The site on this DUF2383 domain-containing protein from Gammaproteobacteria poses a problem of mixed chemistry. Its helices present phenylalanine, valine and leucine among charged and polar side chains, so a binder has to cover greasy surface without stranding groups that need water or a partner.

Target sequence: MSETACFLHDLIQISRDGTEFYEEAARTVSDKKLSRVFTDMAKAKTTLADNLLVELKPGTKPGAKSIDLVSDVVQTYAGIGRGFKAVNSAHITAMEQSETQIQGSLQKVVMDRDNSFVIRVLAKQYVHTAENLKAELRSRKRSLA

Starting design, a 67-residue minibinder with three helices: MDELYEEFLKLAKSVLLVINHSSSSEASELNKQVKILKKKLSDEEFDKLFDKVFSYVVEYLEERERQ

All structures and binding outcomes here are predicted rather than measured. At the start, binder helices 1 and 2 cover target Phe117, Val118, Val121 and Leu122, while helix 3 reaches from target Arg113 to His128. Each candidate carries edits to the working design, the best binder so far.

## Candidate 1

Asparagine 31 to glutamine is predicted to be a strongly affinity-reducing edit. Binder Asn31, in helix 2, only grazes target Ser116, Phe117 and Val118, yet with glutamine no reliable complex emerges. There may be no room for the extra methylene. The starting design stays.

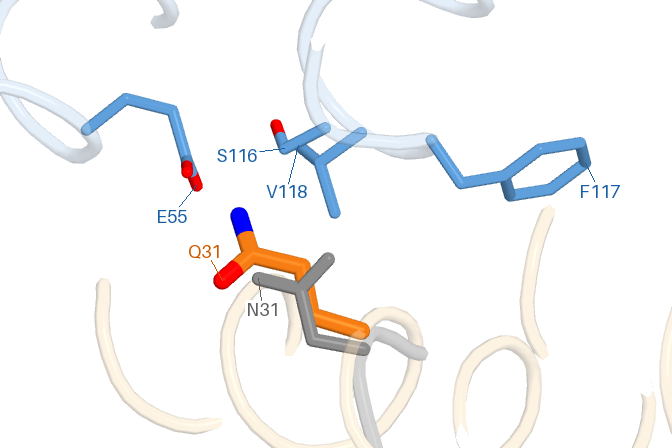
Asparagine 31 to glutamine, overlaid on the earlier pose, with the old side chain gray, the new orange, and target Glu55, Ser116, Phe117 and Val118 blue. Dashes in these pictures mark polar contacts in a single prediction; only those that persist from model to model count as bonds in the text.

## Candidate 2

Consider isoleucine 19 to asparagine, alanine 27 to leucine and leucine 61 to glutamine, which together worsen predicted binding. Binder Ile19 had rested on target Val121 and Gln125, and binder Ala27 on target Val118; now the placement is uncertain. Lost hydrophobic cover or crowding could be responsible. None is kept.

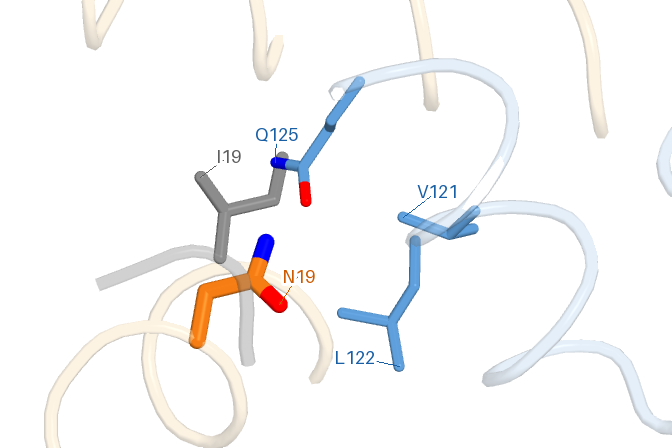
Isoleucine 19 to asparagine, beside target Val121, Leu122 and Gln125.

## Candidate 3

Compared with the working design, the binder carrying leucine 11 to isoleucine shows a gain in predicted affinity. This helix 1 position goes from brushing target Phe117 to packing against it, suggesting that the relocated branch fits the ring better. Binder Phe50 also reaches target Val110, though some packing elsewhere is lost. The edit is kept.

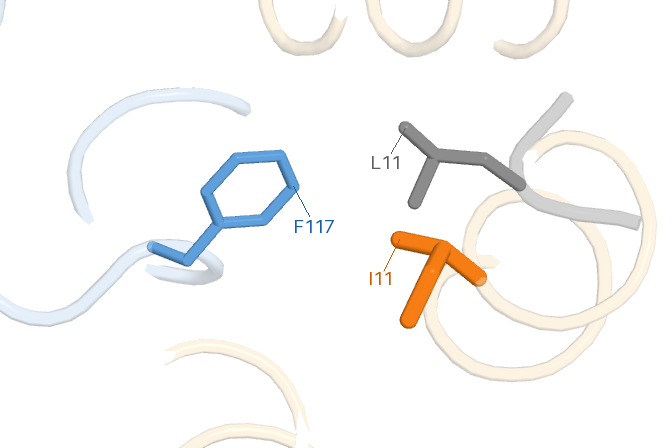
Leucine 11 to isoleucine, beside target Phe117.

## Candidate 4

With leucine 4 to valine and serine 24 to arginine in place, the target is predicted to be engaged about as well as before. Binder Arg24, in helix 2, retains serine's contact with target Val54 and adds hydrogen bonds to the target backbone at Leu53, Val54 and Leu56. Binder position 4 stays off the interface. The pair is set aside.

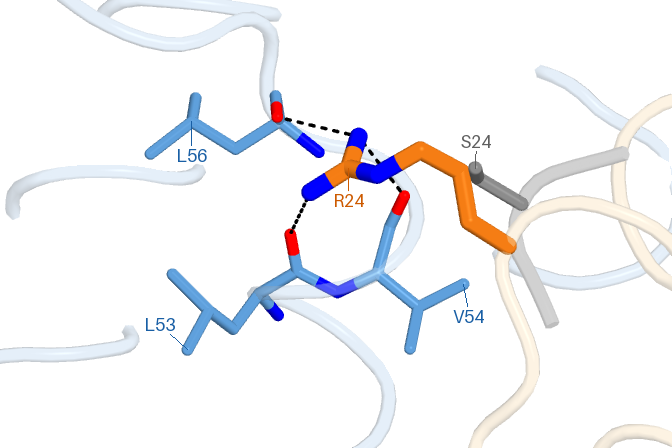
Serine 24 to arginine, beside target Leu53, Val54 and Leu56.

## Candidate 5

Combining serine 24 to arginine, lysine 38 to glutamate and phenylalanine 46 to arginine is computed to enhance affinity. Binder Arg24 repeats its backbone bonds, as suits a donor-rich guanidinium, and binder Asn31 gains one to target Val118. Binder position 38 gives up bonds to target Arg113 and Asp114, and binder position 46 leaves target Phe117. No single edit can take the credit, and all three carry forward.

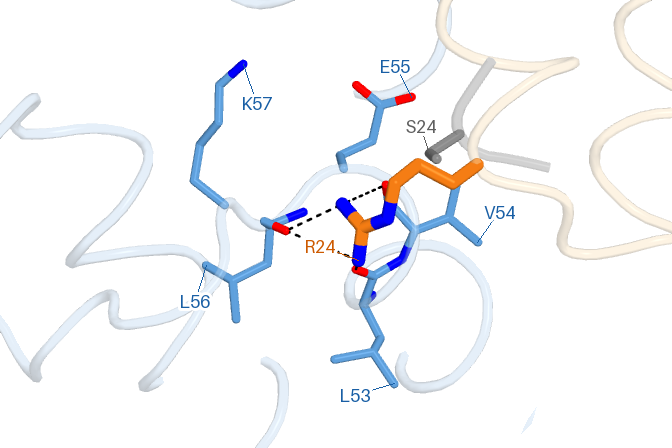
Serine 24 to arginine, beside target Leu53 through Lys57.

## Candidate 6

Consider glutamate 38 to methionine, which greatly worsens modelled binding. Methionine lies against target Phe117, which glutamate only skimmed from helix 2, but binder Arg24 and Asn31 lose backbone bonds to target Leu56 and Phe117, respectively. The new packing seems to cost the helix its seating. Glutamate stays.

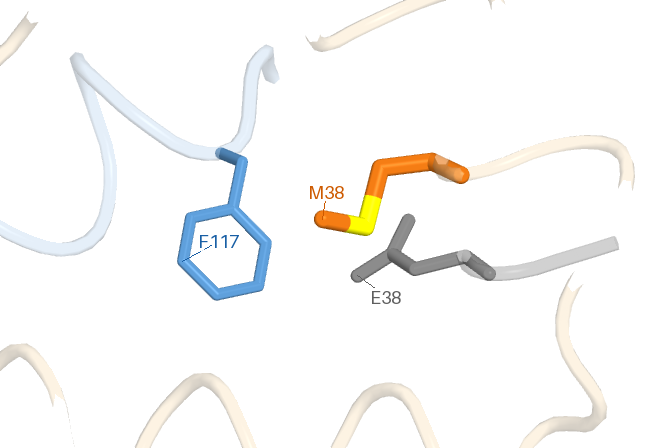
Glutamate 38 to methionine, beside target Phe117.

## Candidate 7

Against the working design, the binder carrying glutamate 38 to arginine shows a large loss of predicted affinity. No dependable binding arrangement is found. Since methionine also fares badly, an acid may suit the neighborhood of target Arg113 and Arg120, even without a salt bridge. The edit is dropped.

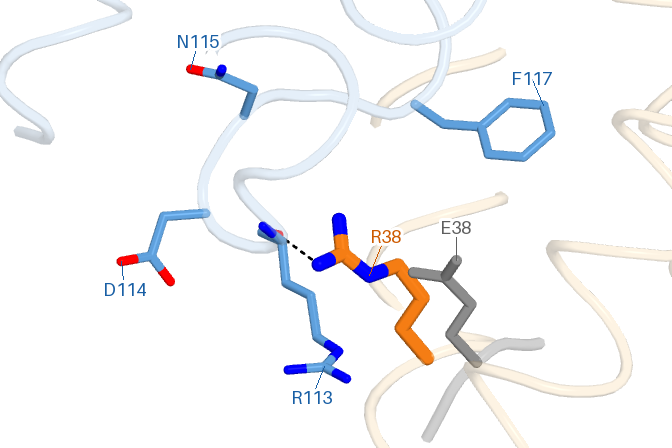
Glutamate 38 to arginine, beside target Arg113, Asp114, Asn115 and Phe117.

## Candidate 8

With phenylalanine 50 to tyrosine, leucine 61 to valine and glutamate 62 to aspartate in helix 3, predicted engagement is about level. Binder Tyr50 keeps target Phe117 and Arg120 but loses Val110, Val121 and Lys124. Binder Val61 adds packing with target His128 and Thr129, and binder Asp62 a hydrogen bond to target Asn132, perhaps compensating. The working design stands.

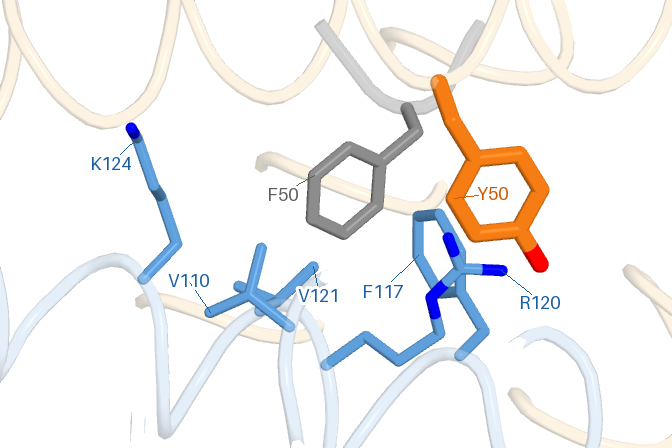
Phenylalanine 50 to tyrosine, among target Val110, Phe117, Arg120, Val121 and Lys124.

## Candidate 9

Leucine 30 to lysine is roughly affinity-neutral in the modelled complex. This helix 2 position largely lets go of target Val118, but the binder shifts and its Val15 meets target Val118 and Val121, possibly replacing the lost cover. Leucine is retained.

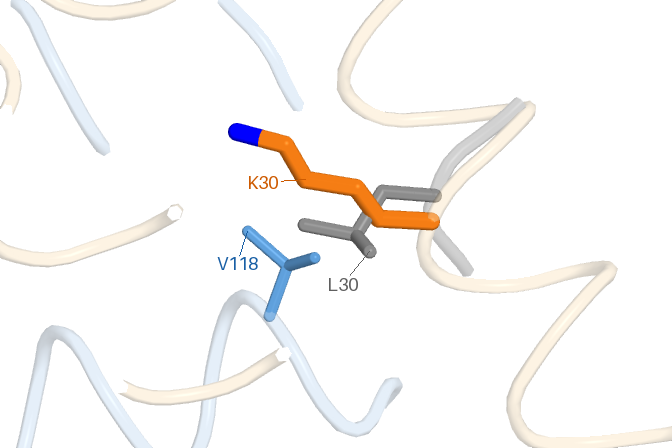
Leucine 30 to lysine, beside target Val118.

## Candidate 10

Consider serine 22 to glycine with phenylalanine 54 to histidine, which is expected to weaken binding. Binder Phe54 spans target Lys124, Gln125 and His128, whereas the smaller, more polar histidine holds only the lysine. Glycine may also loosen a binder loop that lay lightly against target Asp50, Asn51 and Val54. Both are dropped.

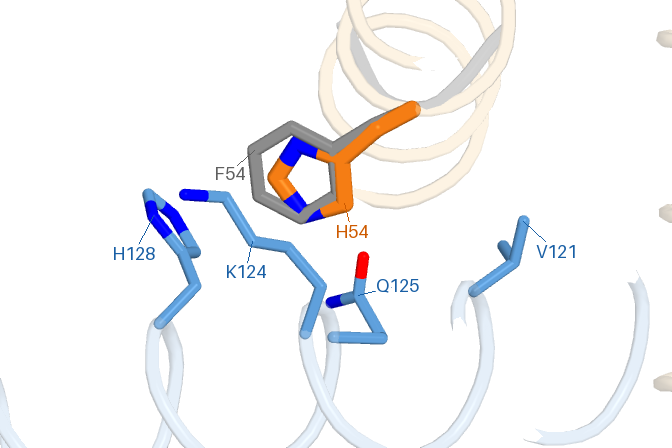
Phenylalanine 54 to histidine, beside target Val121, Lys124, Gln125 and His128.

## Candidate 11

Relative to the working design, the binder carrying valine 18 to isoleucine, arginine 24 to glutamine and phenylalanine 54 to arginine shows a steep loss of computed affinity. It cannot be placed with confidence. Replacing both the binder's backbone-bonding Arg24 and its Phe54 ring plausibly removes important supports, though the effects are not separated. None is kept.

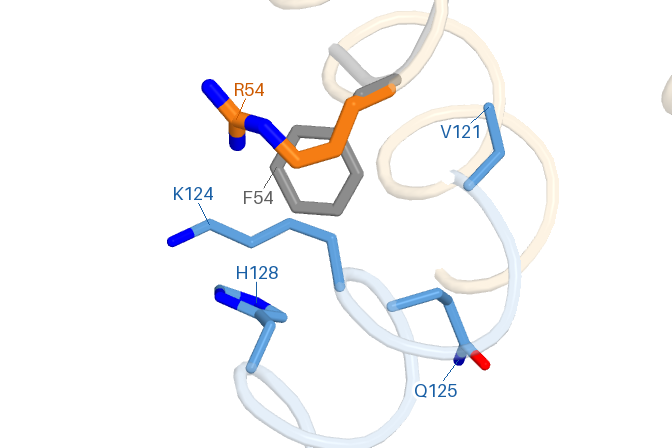
Phenylalanine 54 to arginine, beside target Val121, Lys124, Gln125 and His128.

## Candidate 12

With tyrosine 56 to glutamine in place, the target is predicted to be engaged far less well. Neither side chain holds a target contact, yet the binder shifts and its Arg24, Leu30 and Asn31 lose interactions. This helix 3 tyrosine may support the binder's own fold, and it stays.

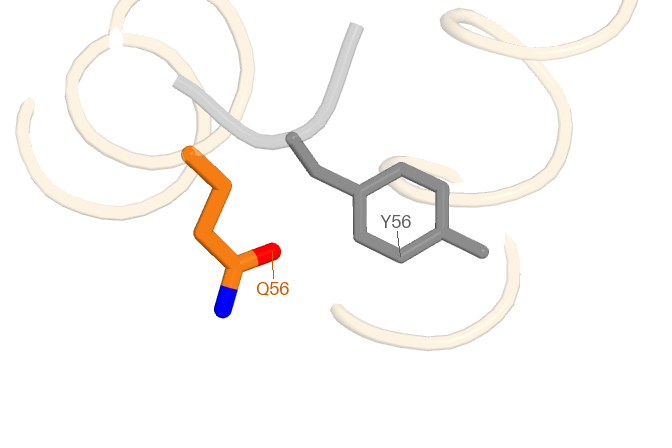
Tyrosine 56 to glutamine, with no target residue near enough to draw.

## Candidate 13

Pairing glutamate 6 to arginine with tyrosine 60 to glycine is predicted to enhance affinity. These positions, in helices 1 and 3, have no lasting target contact before or after, so the cause is unclear. Elsewhere, binder Val15 replaces Ile11 against target Phe117, and binder Ile19 and Asn31 engage target Asn51 and Ser116, respectively. Both edits carry forward.

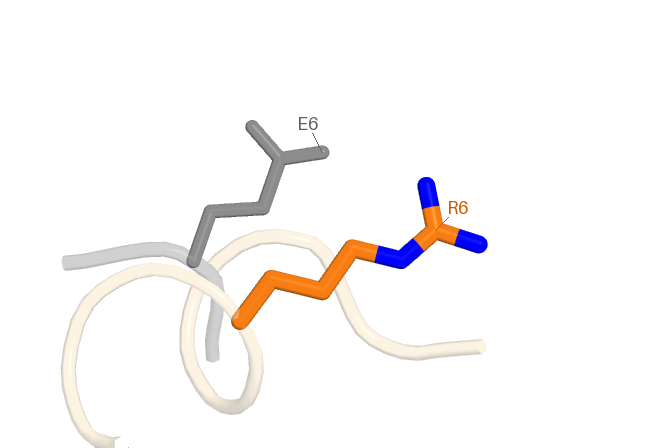
Glutamate 6 to arginine, with no target residue near enough to draw.

## Candidate 14

Consider tyrosine 5 to aspartate, aspartate 43 to glutamate and valine 53 to alanine, which together improve computed binding. Binder Glu43 forms a salt bridge with target Arg113 that the shorter aspartate lacked, so reach may contribute. Binder Ala53 preserves packing with target Phe117 and Val121, while binder position 5 remains off the interface. All three join the working design.

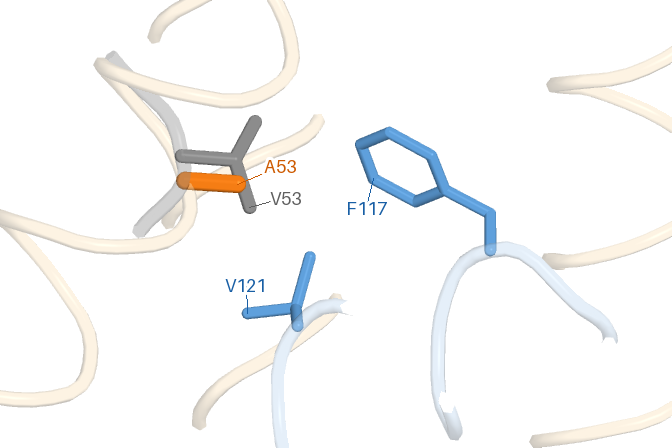
Valine 53 to alanine, beside target Phe117 and Val121.

## Candidate 15

Compared with the working design, the binder carrying serine 22 to arginine and phenylalanine 54 to tyrosine shows little change in predicted affinity. Binder position 22 trades a hydrogen bond with target Asn51 for a salt bridge with target Asp50. Binder Tyr54 preserves the ring's packing and bonds to target His128, but losses at target Lys43 and Thr47 may offset this. Neither is adopted.

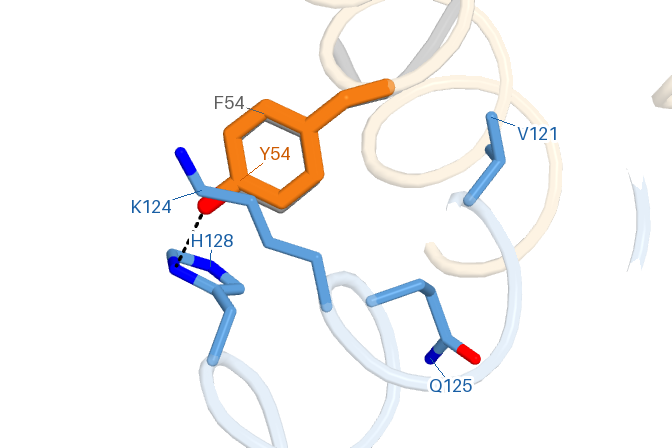
Phenylalanine 54 to tyrosine, beside target Val121, Lys124, Gln125 and His128.

## Candidate 16

With valine 34 to alanine and glutamate 65 to alanine in place, modelled engagement is far worse. Binder Val34 had pressed against target Phe117, and binder Glu65 had paired with target Lys43. Alanine offers less bulk and no charge, and either loss could explain why no trustworthy complex appears. Both are discarded.

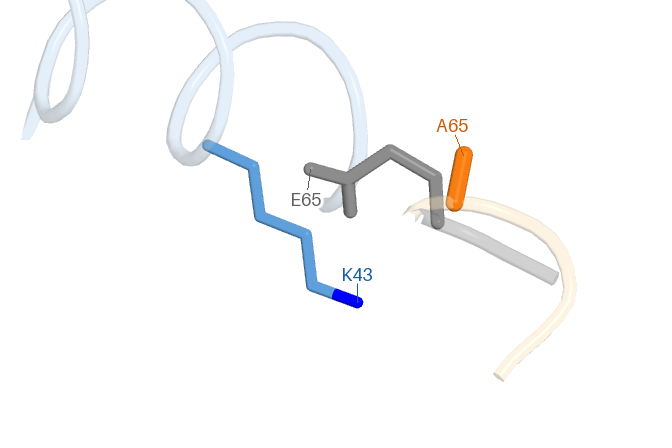
Glutamate 65 to alanine, overlaid on the earlier pose beside target Lys43.

## Candidate 17

Together, valine 15 to threonine, alanine 27 to glycine and valine 34 to alanine are predicted to reduce affinity sharply. The binder's more polar Thr15 keeps target Val121 but loses Phe117, and binder Gly27 almost releases target Glu55, perhaps also loosening helix 2. Binder Ala34 still meets target Phe117, leaving its role unclear. The working design stands.

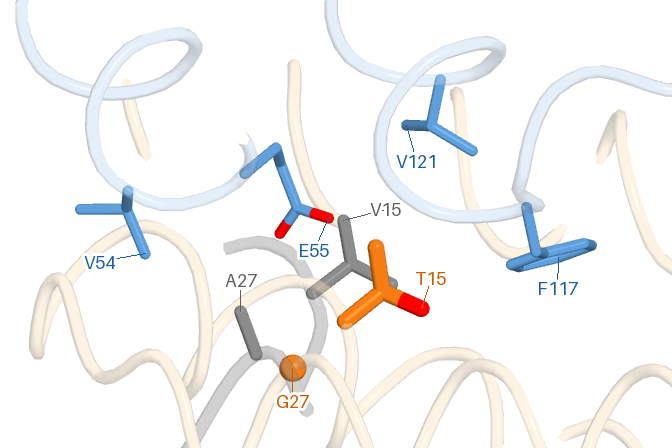
Valine 15 to threonine and alanine 27 to glycine, with target Val54, Glu55, Phe117 and Val121.

## Candidate 18

Consider isoleucine 19 to serine, serine 22 to tyrosine and phenylalanine 54 to aspartate, which greatly worsen predicted binding. The binder shifts, and its positions 19 and 22 lose their hydrogen bonds to target Asn51. Binder Asp54 forms a salt bridge with target Lys124 but abandons Gln125 and His128, which may be a poor exchange for a broad ring. None is kept.

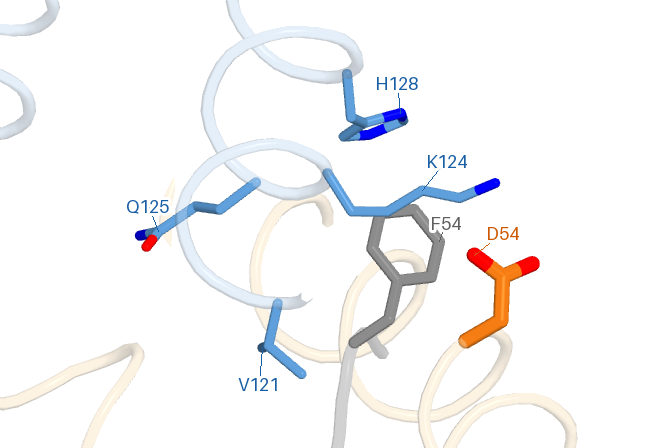
Phenylalanine 54 to aspartate, beside target Val121, Lys124, Gln125 and His128.

## Candidate 19

Against the working design, the binder carrying only serine 22 to tyrosine shows a large loss of expected affinity. The ring lies across target Asp50, Asn51 and Val54, but serine's hydrogen bond to that asparagine disappears, as does the one from binder Ile19. Since flexible arginine was tolerated alongside another edit, rigid bulk is the likelier problem. Serine stays.

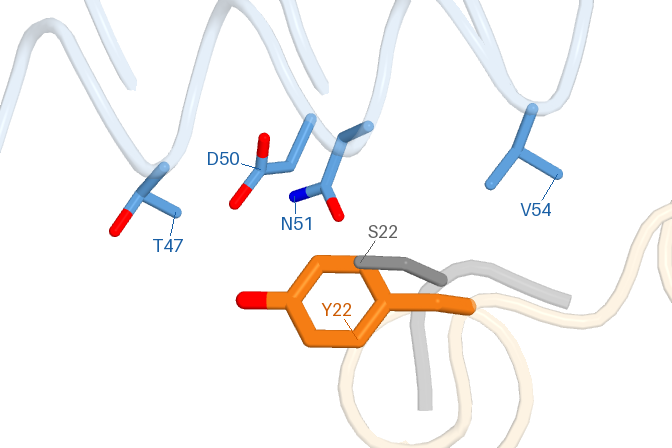
Serine 22 to tyrosine, beside target Thr47, Asp50, Asn51 and Val54.

## The resulting design

Candidate 14 is the best overall: MDELDREFLKIAKSVLLVINHSSRSEASELNKQVKILEKKLSEEERDKLFDKAFSYVVEGLEERERQ

It accumulates the edits of candidates 3, 5, 13 and 14. Its interface is confidently modelled, and it is predicted to bind far better than the start.

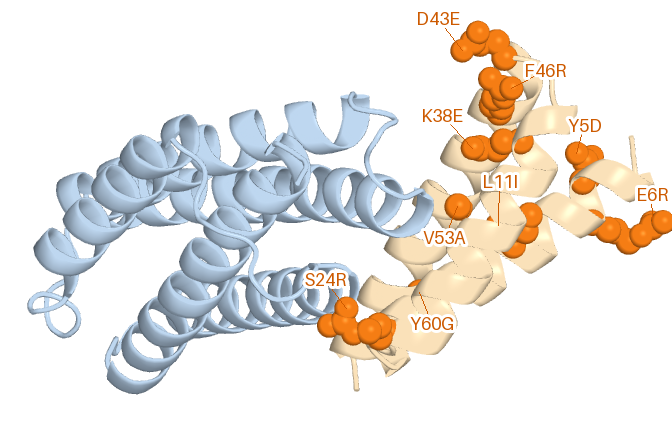
The final complex, target pale blue and binder pale orange, with side chains that differ from the start as orange spheres.

## What this target wants

The predictions favor hydrophobic cover over target Phe117, Val118, Val121 and Leu122, supplied by binder Val15, Ile19, Leu30, Val34, Leu49, Phe50, Ala53 and Val57. Beside it, they favor phenylalanine, or perhaps tyrosine, at binder position 54, across target Lys124, Gln125 and His128.

Around that core, the favored binder uses Ser22 to bond with target Asn51, and its Arg24 and compact Asn31 to grip the target backbone. Binder acids at 43 and 47 pair with target Arg113, and another at 65 with target Lys43. Several of these assignments rest on contacts or grouped edits rather than isolated tests.

The clearest predicted liabilities in the binder are glutamine at 31, methionine or arginine at 38, tyrosine at 22 and glutamine at 56. Added packing can come at the expense of hydrogen bonds, and a residue with little target contact is not necessarily free to change.